The site on this C1q domain-containing protein from Percomorphaceae posed a mixed chemical problem. Its loops and adjoining strands placed hydrophobic side chains beside charged groups of both signs and exposed backbone, so a nanobody had to cover nonpolar surface without leaving polar groups buried and unpaired. Every effect on binding described here, like every structure, was predicted by computation and was not measured.

Target sequence: MEQYFNFSYEGMHHVLTESKMALNNFRESRSAFSVAINSNARMLCFGPFGDDKRIPFKHVFINLGDSYSTDTSIFTAPRSGVYSLAVTIYSVIDSPINPFAACANLMVNGHAVAVLPEHTSNDHEDSSTVVVAVGLKAGDQVVVLLPAGCVICDNLSHFNTFTGFLLHTTDS

Starting nanobody (VHH): EVQLVESGGGLVQAGESLRLSCAASGSIYDIIMMGWYRQPPGKQREGVAAIFNNGGTGYAESVKGRFAISKANAKNTVYLQMNSLRPEDTAVYYCKVLLEDGTYWGQGTQVTVSS

Here is the predicted structure of the unmutated complex.
Amino acid sequence: MEQYFNFSYEGMHHVLTESKMALNNFRESRSAFSVAINSNARMLCFGPFGDDKRIPFKHVFINLGDSYSTDTSIFTAPRSGVYSLAVTIYSVIDSPINPFAACANLMVNGHAVAVLPEHTSNDHEDSSTVVVAVGLKAGDQVVVLLPAGCVICDNLSHFNTFTGFLLHTTDS
Amino acid sequence: EVQLVESGGGLVQAGESLRLSCAASGSIYDIIMMGWYRQPPGKQREGVAAIFNNGGTGYAESVKGRFAISKANAKNTVYLQMNSLRPEDTAVYYCKVLLEDGTYWGQGTQVTVSS
Repeated sequence: MEQYFNFSYEGMHHVLTESKMALNNFRESRSAFSVAINSNARMLCFGPFGDDKRIPFKHVFINLGDSYSTDTSIFTAPRSGVYSLAVTIYSVIDSPINPFAACANLMVNGHAVAVLPEHTSNDHEDSSTVVVAVGLKAGDQVVVLLPAGCVICDNLSHFNTFTGFLLHTTDS
Repeated sequence: EVQLVESGGGLVQAGESLRLSCAASGSIYDIIMMGWYRQPPGKQREGVAAIFNNGGTGYAESVKGRFAISKANAKNTVYLQMNSLRPEDTAVYYCKVLLEDGTYWGQGTQVTVSS
């Protein structure tokens, strides 16, 4: 009786422990953020500047896992894995003869992985979006830069966004 | 509803200066950008300088260091100080004002720079 009961208890305790560990690993592997420029009711612009500037995405829609910093506007990958990263930029520039365009660089550890806009020969868009899937190592830093001379503009519509989430971990 | 009046154009010698003004009037609120564009003879209109509601400024490469844009917010007026003028700066200069409801252009003022 006592050996049979202890065997069943140990089997149940192992399953519960494994289930708790799996749940905690799932919760800790969640990383998702979606942010916009903190703005107001009137359209305000960021830029143009004489040098590259980090875009201040300070309005938070979501920040699961708290790996995006509003103070620095840096995403730090909490886990090694495959991430989906997306950036949308916008300006109110509506003339093809305007030398001041919406531009951005999506940067991983100081290296551009995508450049916005991807211009076509027929006109200049006042909105541009890129979505990339990239491998990141834990501690890798992701930022969006406004290149020198570029300008972006926003109001409470949140036209300019930076979004990312962990698709799959690779660090087991 | 929105009117733009440019002034300050004229004929000058190479190396001289001019100051353009553009006053905006009418149903004006929430100006996003004020700027100067020019159309040289036989060419398409091109951007010269702009000033944004954050105070940021931008210049075409051909005028950097020679031209300076500024604004008087209380007067809804933008200025273009044009120094060290060259014959290739000869153009009709247009004021542009960008509001959330659209873009407005002035009638243009002629700037002629003789060699």

Numbering runs sequentially along each chain and follows no antibody scheme. All substitutions were in the binder, and each variant was compared with the parent sequence, the best design up to that point.

T57I, in CDR2, ranked better and was carried forward. Threonine and isoleucine both only grazed target Pro48. A nonpolar side chain may have suited the neighborhood of the proline ring, but the contacts showed no clear cause.

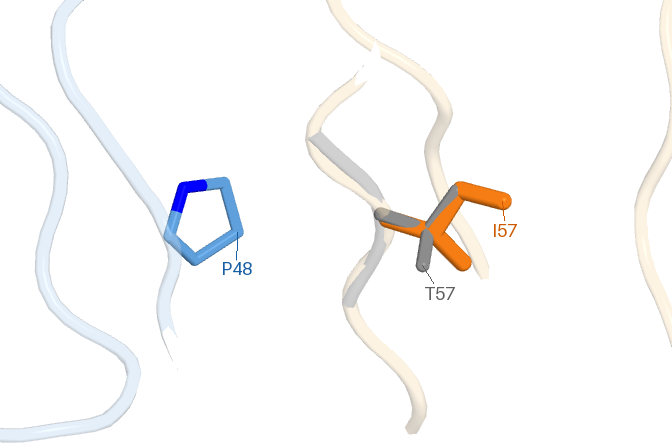
T57I beside target Pro48, with the old side chain in gray, the new one in orange and the target in blue. In every panel, a dashed line is a polar contact in that particular model; a bond that most other predictions lack is treated as absent in the text.

G58A, in CDR2, decreased predicted affinity and was dropped. Binder Gly58 lay lightly against target Pro48 and Phe100, and alanine kept only the marginal contact with Pro48. The methyl group added no packing and may have restricted the backbone.

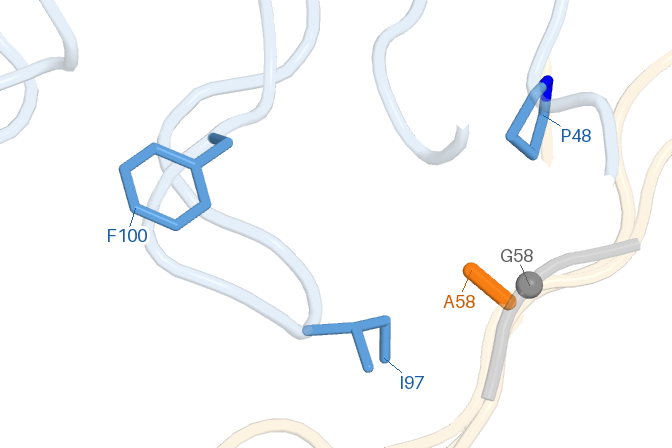
G58A with target Pro48, Ile97 and Phe100.

G56E/G58D ranked far worse and was discarded. The two CDR2 glycines had skirted target Gly47, Pro48 and Phe100, whereas the variant could not be placed reliably on the target. Two carboxylates were plausibly a poor match for this nonpolar patch, though neither could be blamed alone.

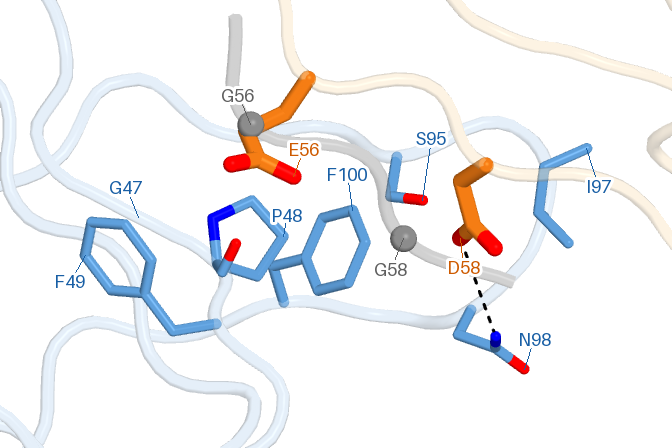
G56E/G58D with nearby target residues, including Gly47, Pro48, Ile97 and Phe100.

The calculation disfavored L98Y/E100I, in CDR3, and the parent sequence stood. Binder Tyr98 kept leucine's packing against target Val92, reached Ile93 and hydrogen-bonded to Asp94. Binder Ile100, however, gave up glutamate's packing against target Arg42 and Met43 and its hydrogen bond to the Met43 backbone. Binder Asn53 and Asn54 also lost contacts along target Leu44 and Cys45, and the losses apparently outweighed the gains.

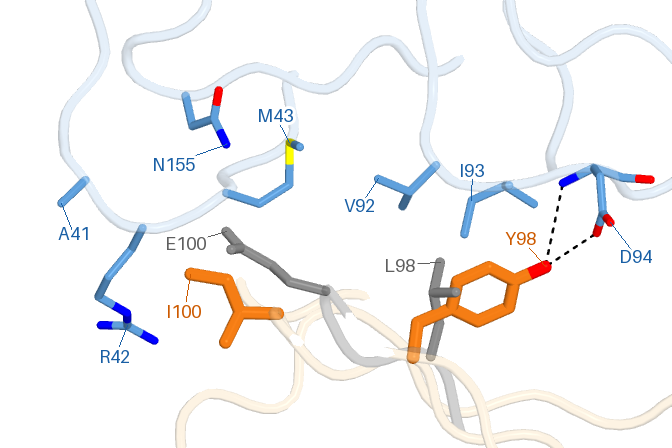
L98Y/E100I with target Arg42, Met43, Val92, Ile93 and Asp94.

M33Y/L98K was expected to enhance affinity, and both substitutions were kept. In CDR1, Met33 had made no lasting contact, whereas Tyr33 rested against target Val92 and Ile93. In CDR3, Lys98 exchanged leucine's contact with target Val92 for a salt bridge to Asp94. The ring may have taken over the hydrophobic patch while lysine paired with the neighboring charge, but their contributions were not separated.

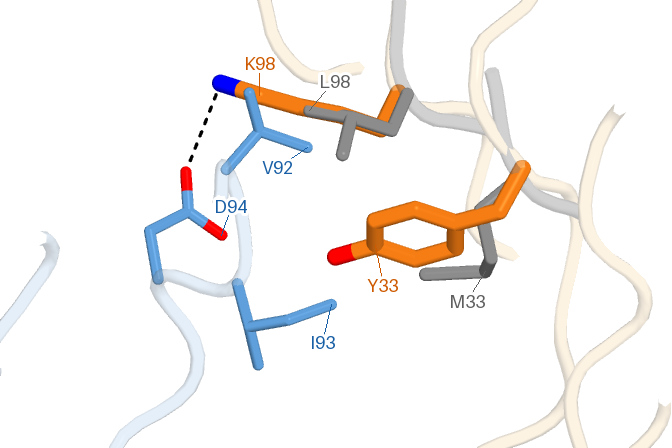
M33Y/L98K with target Val92, Ile93 and Asp94.

With A50G, in CDR2, predicted affinity decreased, so alanine stayed. Its methyl group had packed against target Phe100, which glycine hardly reached. Binder Tyr33 also lost its packing with target Val92, and binder Thr103 its hydrogen bond to target Asp94. The methyl probably filled a small space beside the aromatic ring.

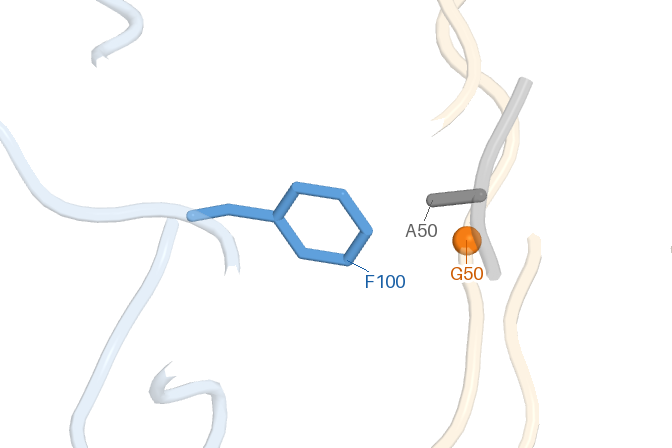
A50G beside target Phe100.

D30N, in CDR1, left the ranking about the same and was not adopted. Asparagine still lay against target Arg42 but lacked aspartate's salt bridge to it. Binder Lys98 meanwhile gained a salt bridge to target Glu125, which may have offset the loss.

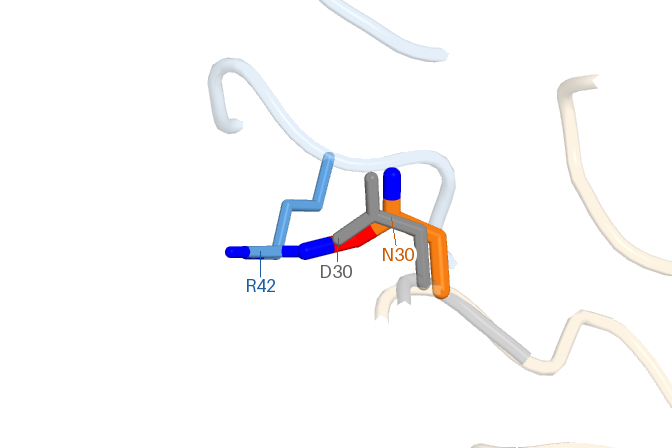
D30N beside target Arg42.

I32V/N54G was favored by the calculation and became the parent sequence. In CDR1, Val32 kept isoleucine's contact with target Met43 but not with Val92. In CDR2, Gly54 gave up asparagine's hydrogen bonds to the backbone of target Cys45 and Gly47, and only brushed Leu44 and Cys45. These losses did not explain the improvement; glycine might have relaxed the turn, but neither substitution was tested alone.

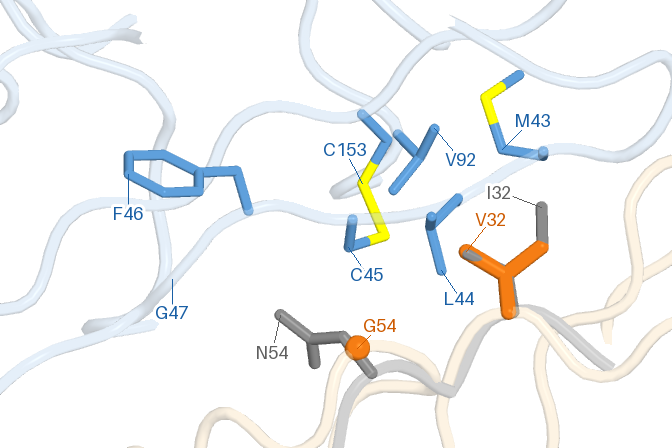
I32V/N54G with target Met43, Leu44, Cys45, Gly47 and Val92.

A50D ranked worse and was set aside. Aspartate met target Phe100 as alanine had, and binder framework residues Tyr37 and Arg45 gained packing against target Ile97. The likely cost was stripping water from a carboxylate beside a hydrophobic ring.

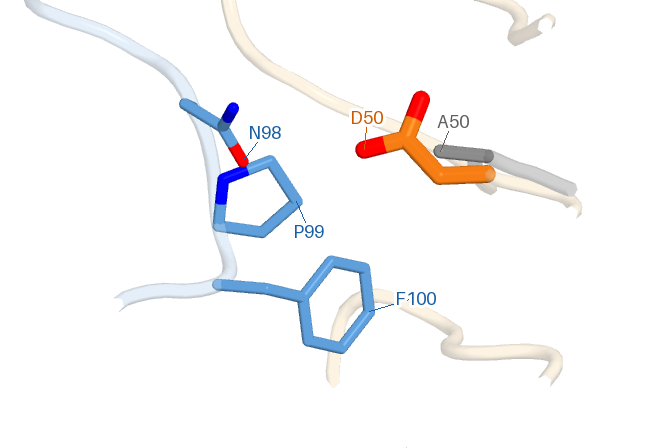
A50D with target Asn98, Pro99 and Phe100.

F52V, in CDR2, was expected to reduce affinity greatly and was rejected. Binder Phe52 had spanned target Cys45, Pro48, Ile93, Phe100 and Val151, and valine fell short of Pro48 and Val151. Hydrogen bonds from binder Tyr37, Gly47 and Thr103 to target Asn98, Ile97 and Asp94, respectively, also disappeared. The ring thus seemed to fill a hydrophobic hollow and help seat the wider interface.

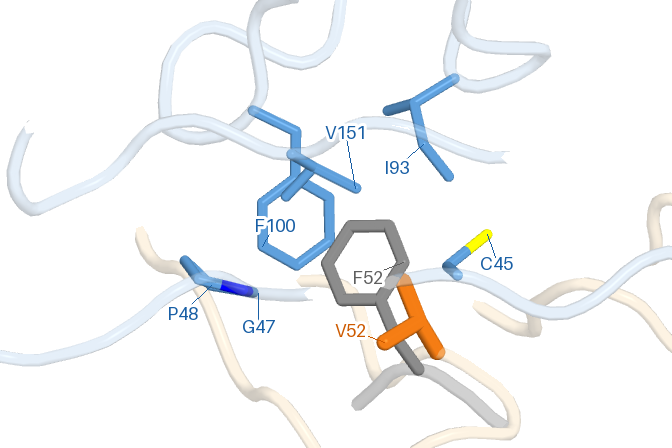
F52V with target Cys45, Pro48, Ile93, Phe100 and Val151.

Y33H/G56S ranked far worse, and neither substitution was kept. Binder Tyr33 had covered target Val92 and Ile93 and hydrogen-bonded to Asp94, while histidine merely grazed Val92. Binder Ser56 gained packing against target Gly47 and Pro48 and a hydrogen bond to the Pro48 backbone, but the backbone bond between binder Gly47 and target Ile97 was lost. Either the smaller ring or the added serine could have been responsible.

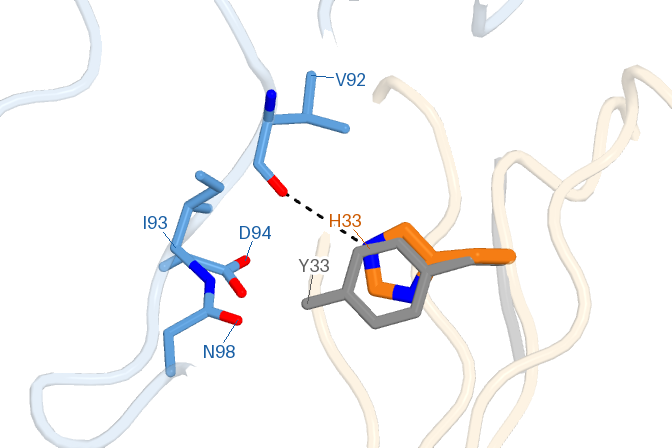
Y33H with target Val92, Ile93, Asp94 and Asn98.

G54A lowered predicted affinity, so glycine remained. Glycine had lightly touched target Leu44 and Cys45, and alanine brushed only Cys45. So small a contact change explained little, although a turn that preferred glycine would fit the results with both alanine and asparagine.

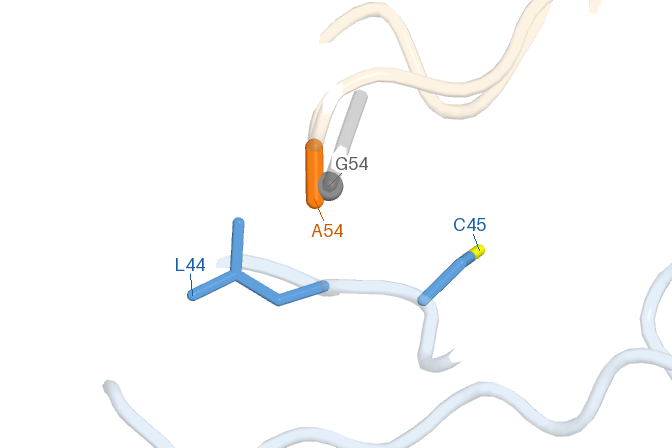
G54A with target Leu44 and Cys45.

G58V/E100V was disfavored by the calculation and went no further. Binder Val58 packed against target Ile97 and Phe100, where glycine had made little contact. Binder Val100 still met target Met43 but lost glutamate's hydrogen bond to its backbone and the contact with Arg42. Binder Tyr37 and Gly47 lost their hydrogen bonds too. Added hydrophobic contact seemingly failed to repay these losses, though either substitution could have carried the penalty.

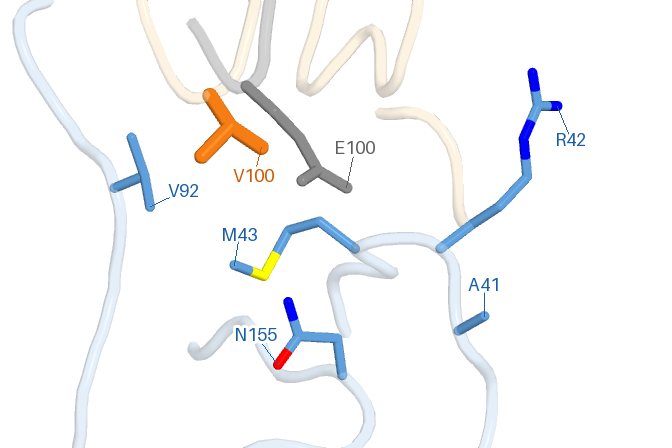
E100V with target residues including Ala41, Arg42 and Met43.

For D30E/F52Y, predicted affinity decreased and the parent sequence was retained. Binder Glu30 stayed against target Arg42 without aspartate's salt bridge. Binder Tyr52 kept most of phenylalanine's contacts but lost target Ile93, and the hydrogen bonds from binder Tyr37 and Gly47 again disappeared. The longer acid may have been misaligned, or the hydroxyl poorly accommodated in the hollow.

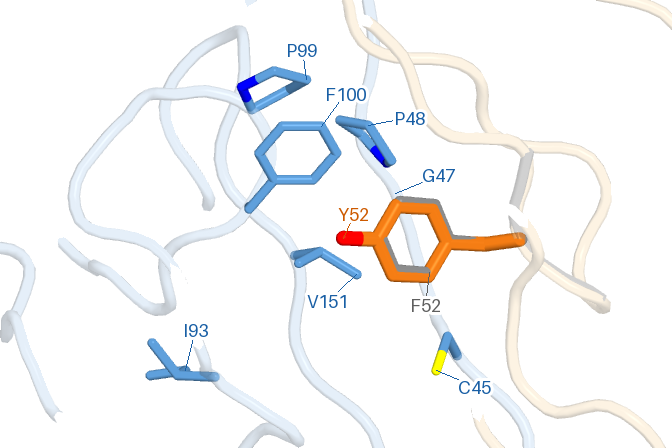
F52Y with target Cys45, Pro48, Ile93, Phe100 and Val151.

D30N, now made in a parent sequence carrying I32V/N54G, ranked better and was carried forward. Binder Asn30 stayed against target Arg42 and traded the salt bridge for a hydrogen bond to the Met43 backbone. Binder Tyr29 gained packing with target Arg42, as did binder Tyr37 and Arg45 with target Ile97, although binder Thr103 lost its bond to target Asp94. Since D30N had earlier been neutral, its benefit appeared to depend on the surrounding sequence.

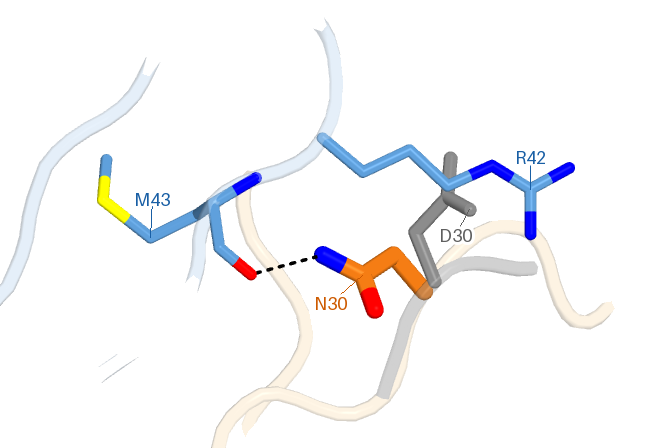
D30N with target Arg42 and Met43.

G56S on its own sharply decreased predicted affinity and was dropped. Serine pressed against target Gly47 and Pro48, which glycine had only skimmed. In CDR1, however, Tyr29 lost target Arg42, Asn30 lost its bond to target Met43, and Tyr33 lost target Phe100. A side chain at binder position 56 may have shifted the whole nanobody, consistent with both earlier variants that replaced this glycine.

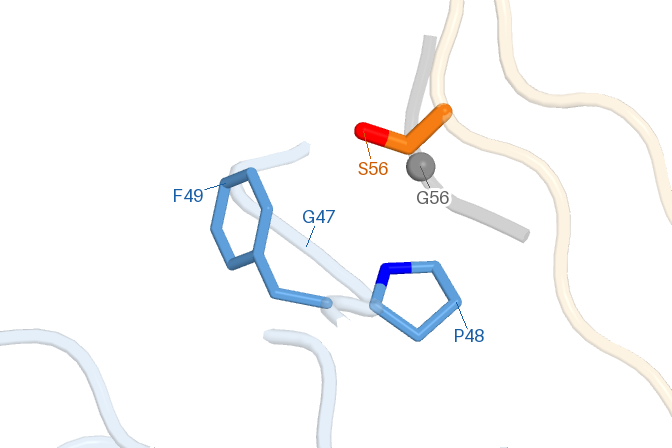
G56S with target Gly47, Pro48 and Phe49.

The calculation disfavored K96R, in CDR3, and lysine was kept. Both residues formed a salt bridge with target Asp94, but only lysine also hydrogen-bonded to Asn98. Binder Tyr37 and Ala50 lost their packing against target Pro99, and binder Tyr33 against target Phe100. The charge was unchanged, so arginine's bulkier end probably fitted less well.

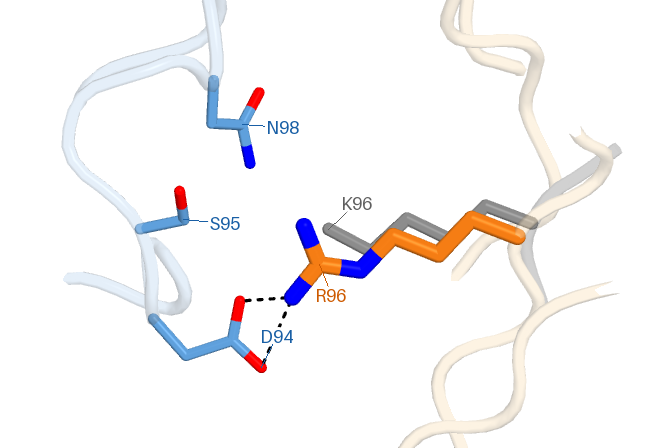
K96R with target Asp94, Ser95 and Asn98.

Y33M/D101S was expected to reduce affinity and was not adopted. Restoring methionine removed tyrosine's packing against target Val92 and Phe100 and its hydrogen bond to Asp94, and binder contacts with target Ile97 and Pro99 were also lost. Position 101, in CDR3, had no stable target contact as either residue. Losing the tyrosine was the likelier cause, though an indirect effect of D101S remained possible.

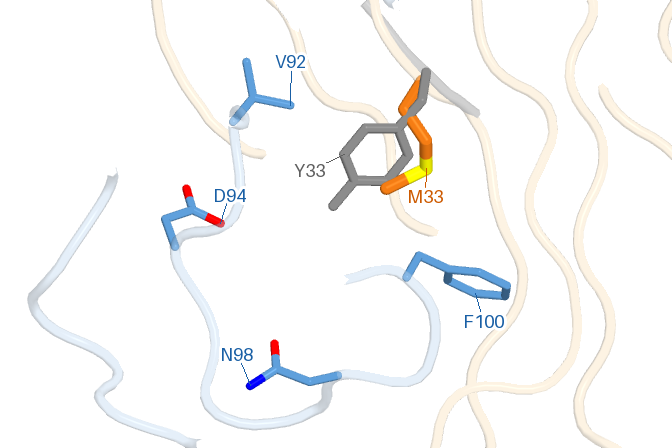
Y33M with target Val92, Asp94, Asn98 and Phe100.

The best design overall carried D30N/I32V/M33Y/N54G/T57I/L98K. It ranked far better than the starting nanobody, and its interface was predicted with confidence.

Final sequence: EVQLVESGGGLVQAGESLRLSCAASGSIYNIVYMGWYRQPPGKQREGVAAIFNGGGIGYAESVKGRFAISKANAKNTVYLQMNSLRPEDTAVYYCKVKLEDGTYWGQGTQVTVSS

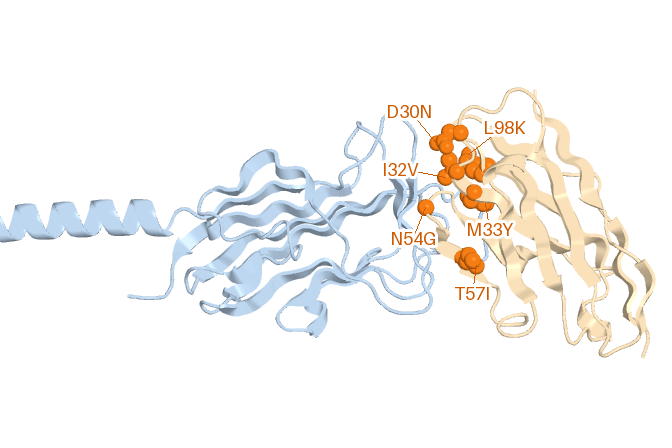
The whole final complex, with the target in pale blue, the binder in pale orange and the side chains that differ from the start as orange spheres.

Taken together, the predictions favored a hydrophobic center with polar partners around it. Binder Phe52 covered target Cys45, Pro48, Phe100 and Val151, the small Ala50 sat against target Pro99 and Phe100, and Tyr33 combined aromatic packing with a hydrogen bond to target Asp94. That acid was better paired with lysine than arginine at binder position 96. Binder Asn30, Asn53 and Glu100 supplied hydrogen bonds to the target backbone at Met43 and Cys45, while framework Tyr37, Arg45 and Gly47 held the target loop from Ile97 to Pro99. Asn53 and these framework residues were never varied, so their roles rested on modelled contacts alone.

The predictions also favored isoleucine at binder position 57 and glycine at 54, 56 and 58, whereas Val32 and Lys98 were only ever introduced as members of pairs. They disfavored acids facing the patch around target Pro48 and Phe100, variants that replaced Phe52 or Tyr33, and variants with an aliphatic residue in place of Glu100. Every variant with a side chain at binder position 56 was strongly disfavored, even when it added local contacts.